The target is a DUF2384 domain-containing protein from Bacillota.

Target sequence: MNNEELKHKIHSMASSTLTEEIYISPVGLLMKIGVLSAKDYEDWRCGRVPYLEKVCKANLRKLSFIMKELRAYALENQLKPSWTAYNRWGVKGKKIPLRFSKSGDALIEKAYATHYVANTANNVR

Starting nanobody, numbered sequentially along the chain: QLQLVESGGGLVQAGGSMRLSCAASRNIPILAEGWHRQAPGKQRELVAKIADDGTDYADSVKGRFTISRDNTKNTVYLQMNSLKVEDTAVYYCAALVPGSPDPYWGQGTQVTVSS

Predicted structure:
């Protein structure tokens, strides 16, 4: 699949997500397009995997492209960004942050943790 | 730690009306709320959503269902009119809380529409 085909798929899957959910998450999009399996997502949320990108079925260049196109979709559709804190499941009393990227770069980590909430005012007539 | 408690479900005849309620256990900021439903053997679907200044509905319920919020009671409602047999499902409310990657979900309430 070339980048133009992937762009269309990302925008289509993001639009579909907004008909099914009250938000879009980068992780949820990766699962919807088949880059991340439900099993690998659970393993990552439980801390069995050191970072999310390790179990994604795409190279880092393609993941970066997917993240860029999701941000573009969100901007085009006036979605509200909302940062979230992904912590390890199954740990009592202490919040242990999960890691998304191979590099651990703060901007990449923030991008993965940013959800997009639809702001659906229909008051223009 | 937010708990969502649904109520108002039950049995209703086709053409009838029913109001579901979703009460939040705490007065905390909510980014958005929604109602989902899941019929047996089917995927869960979004029915209605509400945020600060807007609402949206699935095409299948548009014009028949209305979502609203009473901030003084920390409660979101789903008014369901002109009910059809195909509206039969377990209805779940969901809420997005700032900072949480996972929505909070209610335990669900059964709505059964008989012909």
């Amino acid at each position: 699949m070339n980048n133009e085909e992937l762009k269309h798929k990302i925008h289509s899957m993001a639009s579909s997500t907004l008909t099914e959910e009250i938000y879009i998450s980068p992780v949820g999009l990766l699962m919807k397009i088949g880059v991340l399996s439900a099993k690998d997502y659970e393993d990552w949320r439980c801390g069995r995997v050191p970072y999310l990108e390790k179990v994604c079925k795409a190279n880092l260049r393609k993941l970066s492209f997917i993240m860029k196109e999701l941000r573009a979709y969100a901007l085009e559709n006036q979605l509200k960004p909302s940062w979230t804190a992904y912590n390890r499941w199954g740990v009592k009393g202490k919040k242990i942050p999960l890691r998304f990227s191979k590099s651990g770069d703060a901007l990449i980590e923030k991008a993965y943790a940013t959800h997009y909430v639809a702001n659906t005012a229909n008051n223009v007539r | 730690q937010l708990q969502l408690v649904e109520s108002g479900g039950g049995l209703v005849q086709a053409g009838g009306s029913m109001r579901l309620s979703c009460a939040a256990s705490r007065n905390i900021p909510i980014l958005a709320e929604g109602w989902h439903r899941q019929a047996p053997g089917k995927q869960r679907e979004l029915v209605a959503k509400i945020a600060d200044d807007g609402t949206d509905y699935a095409d299948s319920v548009k014009g028949r269902f209305t979502i609203s919020r009473d901030n003084t009671k920390n409660t979101v409602y789903l008014q369901m009119n002109s009910l059809k047999v195909e509206d039969t499902a377990v209805y779940y409310c969901a809420a997005l809380v700032p900072g949480s990657p996972d929505p909070y979900w209610g335990q669900g309430t059964q709505v059964t529409v008989s012909s």

All structures and binding effects here are computed, not measured.

## Candidate 1: A32→V, G54→V

In the binder, A32 in CDR1 grazes target I22 and V117, and G54 in CDR2 grazes target T120. With valine at both, the predicted outcome is a large loss of affinity. No reliable pose emerges, so neither mutation can be singled out. The starting nanobody remains the current lead.

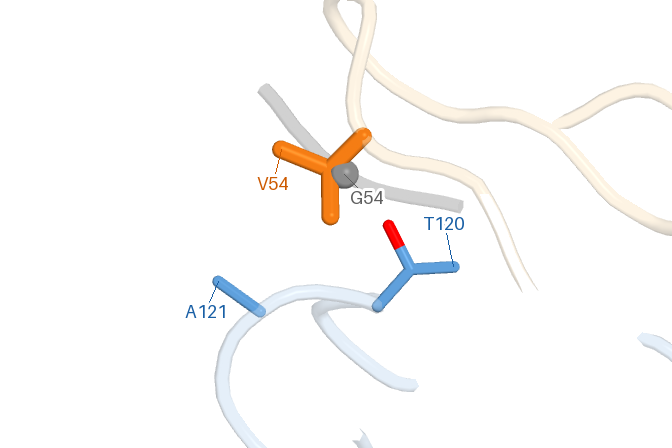
G54→V near target T120 and A121, with the old residue gray, the new one orange and the target blue. In every panel, a dashed line is a polar contact in that particular model; a bond that most other predictions lack is treated as absent in the text.

## Candidate 2: D53→N, D56→Q

Two CDR2 aspartates, lightly touching target N119 and T120 respectively, become amides. Predicted affinity stays about level with the current lead, which is kept. N53 rests against target T120 and Q56 brushes target L18, suggesting that neither charge matters much in this setting.

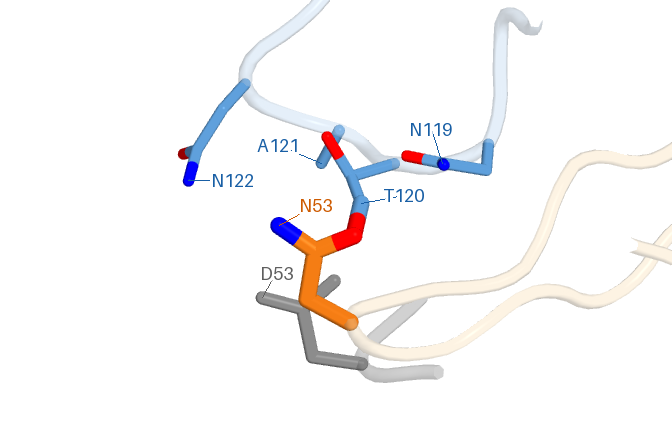
D53→N beside target N119, T120, A121 and N122.

## Candidate 3: G54→S, D56→S

Serines replace two residues that skim target T120. Against the current lead, this variant roughly ties on predicted affinity and is set aside. Both serines stay peripheral. Binder K49 gains a hydrogen bond to the target E21 backbone while binder L96 leaves target V117, perhaps an even trade.

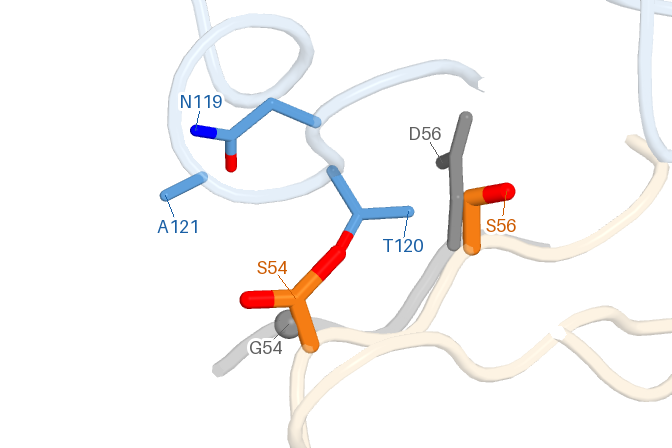
G54→S and D56→S near target N119, T120 and A121.

## Candidate 4: L96→Y, D102→Q

In CDR3, L96 nestles against target I22, Y23 and V117, and D102 forms a salt bridge with target R45. Mutating both is predicted to weaken affinity greatly. The binder cannot be placed with confidence; crowding by tyrosine and loss of the charge pair are both plausible causes.

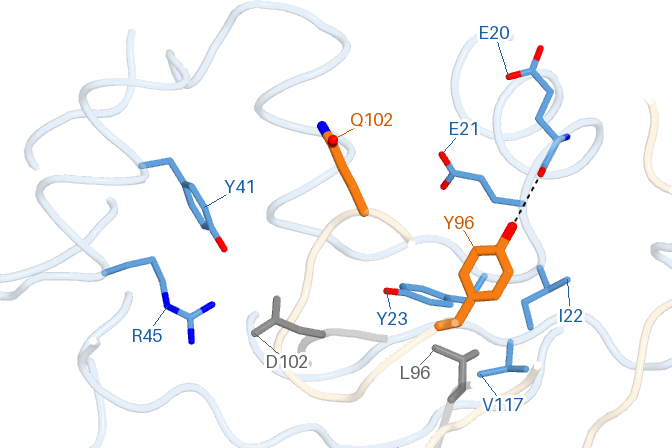
L96→Y and D102→Q among target I22, Y23, R45 and V117.

## Candidate 5: G99→R, S100→E

Also in CDR3, G99 shares a backbone hydrogen bond with target A85, and S100 just reaches target T84. The predicted outcome is a gain of affinity, and this becomes the current lead.

R99 keeps the backbone bond and lies against target W83, while E100 remains marginal. Arginine's long, flat-ended side chain suits an indole ring, which may help, though the mutations are not tested separately. Binder K49 and T55 also engage target T120, and binder D102 hydrogen-bonds to target W89.

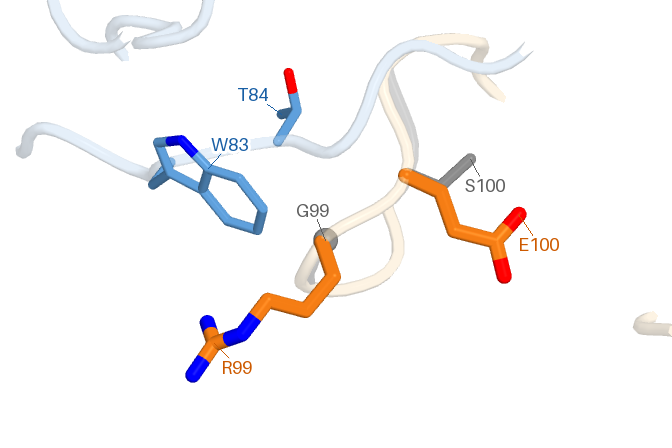
G99→R and S100→E beside target W83 and T84.

## Candidate 6: G34→Y, G54→K

G34 in CDR1 grazes target I22, and the G54 backbone now hydrogen-bonds to target T120. For this variant, predicted affinity falls relative to the current lead. Y34 meets target I22 and bonds to target E21, but K54 only brushes target N119. Binder L46 and K49 lose contacts with target L18, T19 and E21, so accommodating the ring may cost more than it returns.

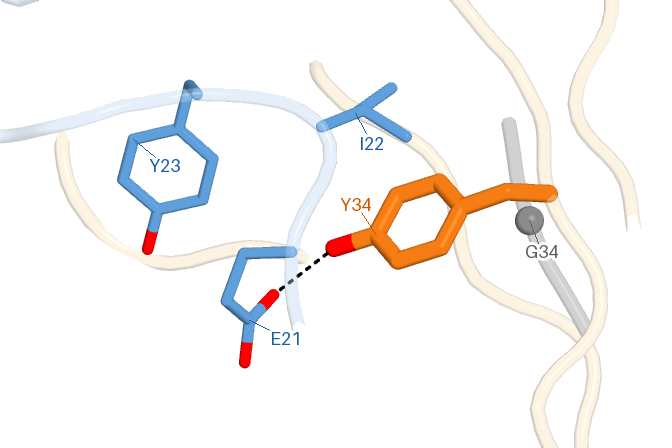
G34→Y beside target E21, I22 and Y23.

## Candidate 7: L31→S, D56→Y, P101→L

L31 lightly touches target S82 and V117, D56 skims target T120, and P101 sits against target T84, A85 and Y86. Against the current lead, the variant loses heavily on predicted affinity. There is no trustworthy pose, although removing a rigid, well-seated proline is a reasonable suspect.

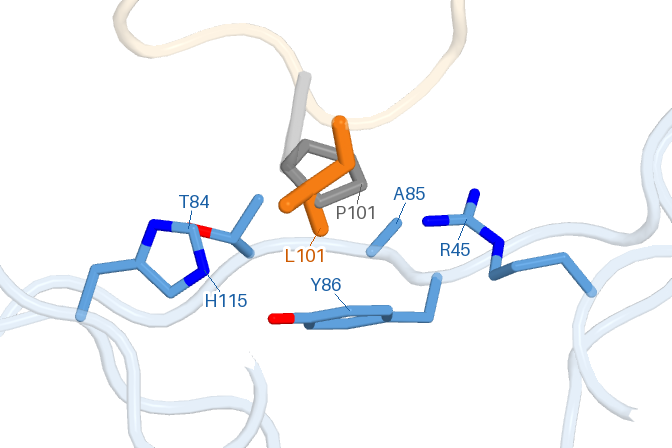
P101→L with target R45, T84, A85, Y86 and H115.

## Candidate 8: D53→S, R99→Y, E100→N

D53 now forms a salt bridge with target K80 and contacts target N119 and N122. R99 holds target W83 and A85, while E100 grazes target T84. These mutations are predicted to weaken affinity sharply.

S53 bonds to target N119, N100 bonds to target T84, and Y99 still covers target W83. However, the salt bridge and the backbone bond to target A85 are gone, which probably outweighs the new bonds.

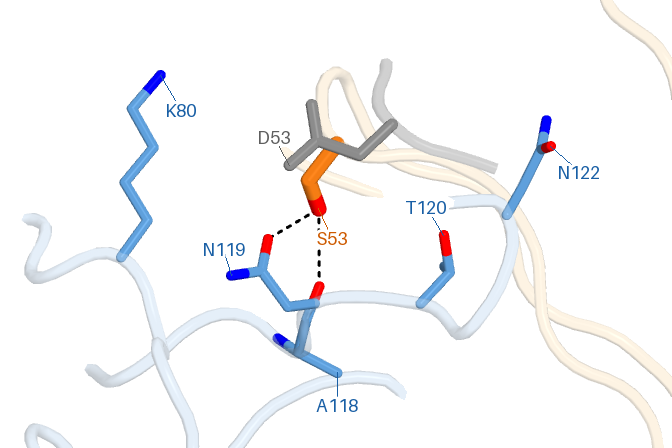
D53→S near target K80, N119 and N122.

## Candidate 9: G34→D, G54→N, D56→S

G34 lies at the edge of target I22; G54 bonds through its backbone to target T120, which D56 skims. The predicted outcome is a large loss of affinity. D34 presses on target I22, N54 bonds to target N119 instead, and S56 makes no lasting contact. A carboxylate against a hydrophobic side chain may be costly to desolvate.

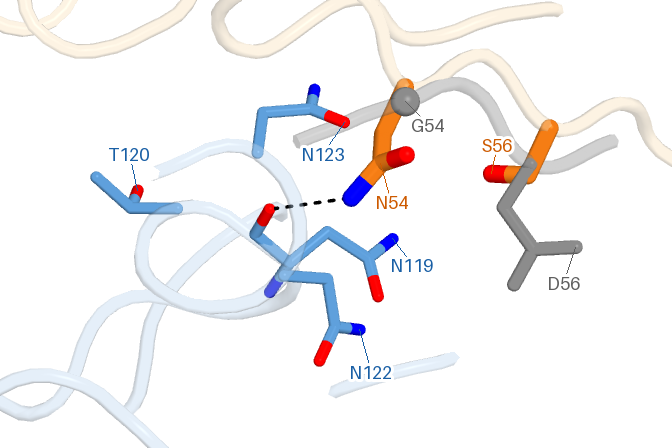
G54→N and D56→S near target N119, T120, N122 and N123.

## Candidate 10: G54→V, D56→N

The same two CDR2 residues at target T120 change, this time with G34 intact. Predicted affinity rises, and the variant becomes the current lead.

V54 spreads across target N119, T120 and A121, while N56 stays peripheral. Binder K49 and T55 release target T120, and K49 bonds to the target E21 backbone. Valine's broader packing plausibly helps, though removing the charge at 56 may contribute.

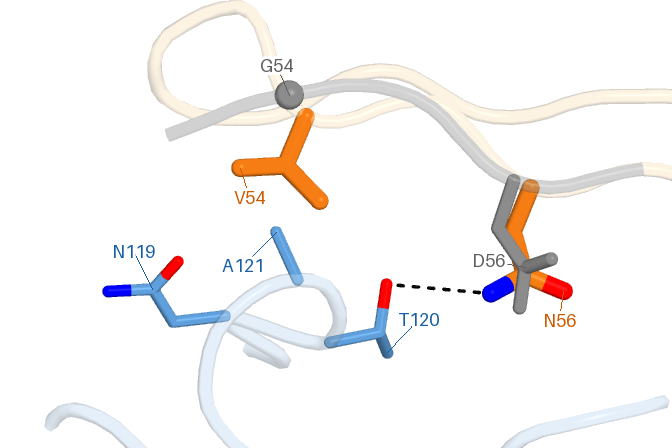
G54→V and D56→N beside target N119, T120 and A121.

## Candidate 11: N56→D, D102→S

N56 brushes target T120, while D102 pairs with target R45 and bonds to target W89. Against the current lead, this variant loses on predicted affinity. D56 has no steady partner, and S102 merely grazes target Y23. Serine lacks aspartate's charge and reach, a likely explanation, although the reversion at 56 could share the blame.

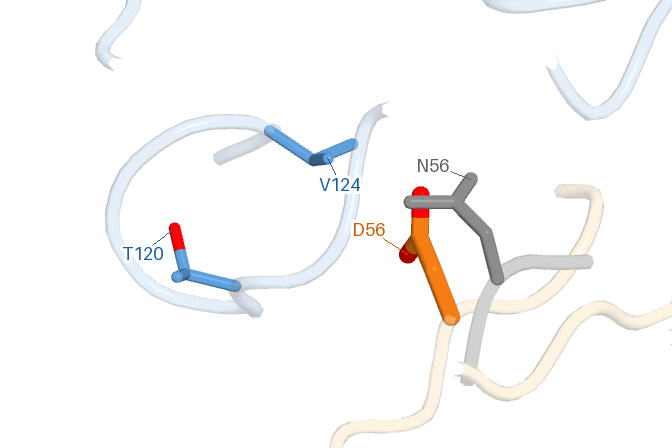
N56→D near target T120 and V124.

## Candidate 12: A32→V, A51→N, R99→P

A32 just reaches target I22 and V117, and A51 in CDR2 skims target V117 and A118. R99 lies on target W83 and bonds to target A85. Together the mutations are predicted to improve affinity, and all three enter the current lead.

V32 fits against target I22 and V117, and N51 hydrogen-bonds to target N119 and the target A118 backbone. P99 rests on target T84 and keeps the backbone bond, possibly stiffening CDR3. Binder L31 and T55 gain contacts too, though binder D52 loses a salt bridge to target K80. Both valines from candidate 1 are now present, so their effect appears to depend on their surroundings.

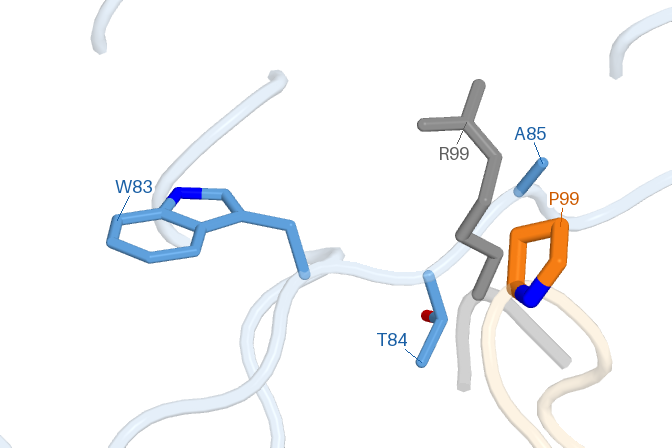
R99→P beside target W83, T84 and A85.

## Candidate 13: G34→L, P98→W

G34 grazes target I22, and P98 in CDR3 grazes target S82 and W83. The predicted outcome is a large loss of affinity. The binder adopts a different pose, with W98 on a patch that includes target M67, R71 and I108. The added bulk may not fit the original site.

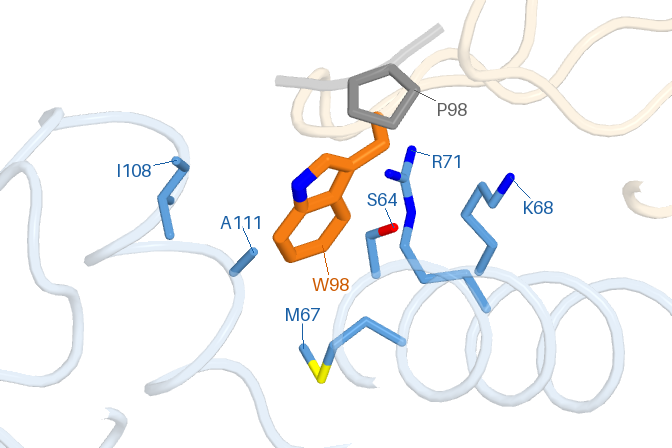
P98→W among target S64, M67, K68, R71, I108 and A111, with the old binder laid onto the new pose.

## Candidate 14: L31→F, N56→T

L31 now leans on target K80 and V117, while N56 bonds to the target T120 backbone and rests against target N122. Predicted affinity falls steeply relative to the current lead. No dependable pose is available to explain why.

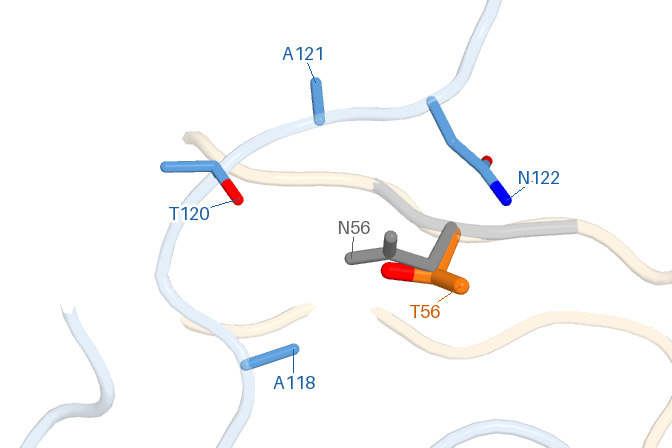
N56→T near target A118, T120, A121 and N122, with the variant laid onto the earlier pose.

## Candidate 15: L31→F, G34→S, A95→I

L31 sits on target K80 and V117, and both G34 and CDR3's A95 lightly touch target I22. Against the current lead, the variant loses by a wide margin on predicted affinity.

F31 adds target S82 to its contacts, S34 remains marginal and I95 finds no steady partner. Binder H36 and N51 lose hydrogen bonds to target E20 and N119 respectively, suggesting that the larger side chains nudge the interface out of register.

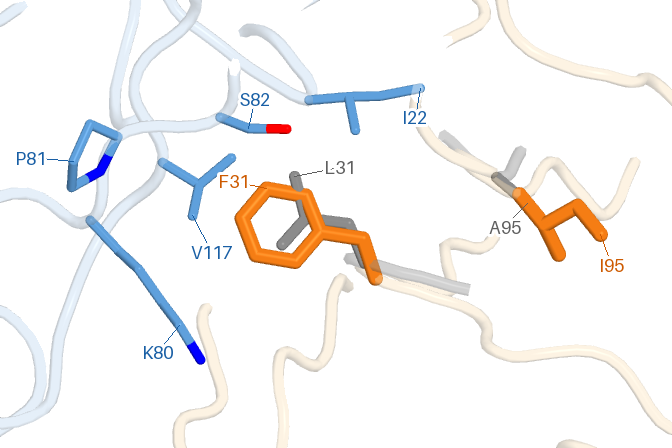
L31→F and A95→I with target I22, K80, S82 and V117.

## Candidate 16: N56→S, P99→G

N56 engages target T120 and N122, and P99 contacts target T84 and A85. Shrinking both is predicted to weaken affinity. G99 keeps only the backbone bond, S56 disengages, and binder N51, V54 and T55 each lose a contact. Looser packing and a more flexible CDR3 could both contribute.

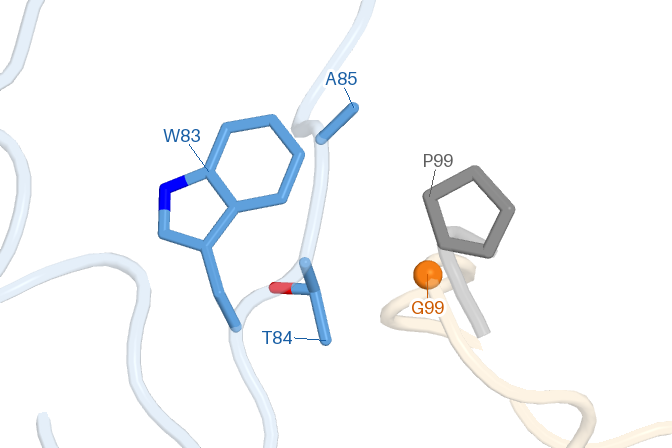
P99→G beside target W83, T84 and A85.

## What this target wants

Candidate 12 is the best design overall, with predicted affinity far above the start. It carries A32→V, A51→N, G54→V, D56→N, G99→P and S100→E.

Final sequence: QLQLVESGGGLVQAGGSMRLSCAASRNIPILVEGWHRQAPGKQRELVAKINDDVTNYADSVKGRFTISRDNTKNTVYLQMNSLKVEDTAVYYCAALVPPEPDPYWGQGTQVTVSS

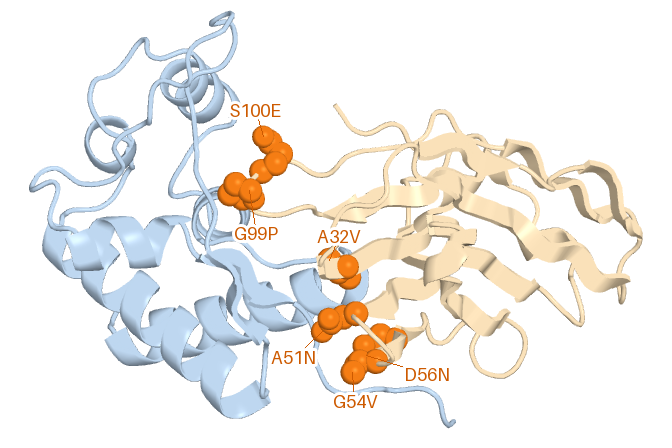
The final complex, with the target pale blue, the binder pale orange and side chains that differ from the start as orange spheres.

The predictions favor compact hydrophobic residues around target I22, Y23 and V117, supplied by binder L31, V32, L96 and P103. Alongside them, binder H36, L46 and K49 hold target residues 18–22 through packing and hydrogen bonds to the backbone.

Along target residues 118–123, they favor valine at binder position 54, flanked by neutral hydrogen-bonding residues: N51, T55, N56 and Y57. In CDR3, they favor P99 and P101 against target residues 84–86, an intact backbone bond to target A85, and an acid at 102 facing target R45 and W89.

The predictions argue against replacing binder G34 or D102, or introducing aromatic bulk at binder positions 31, 96 or 98. Every such candidate has lower predicted affinity, but each carries other mutations too, so these preferences remain inferences.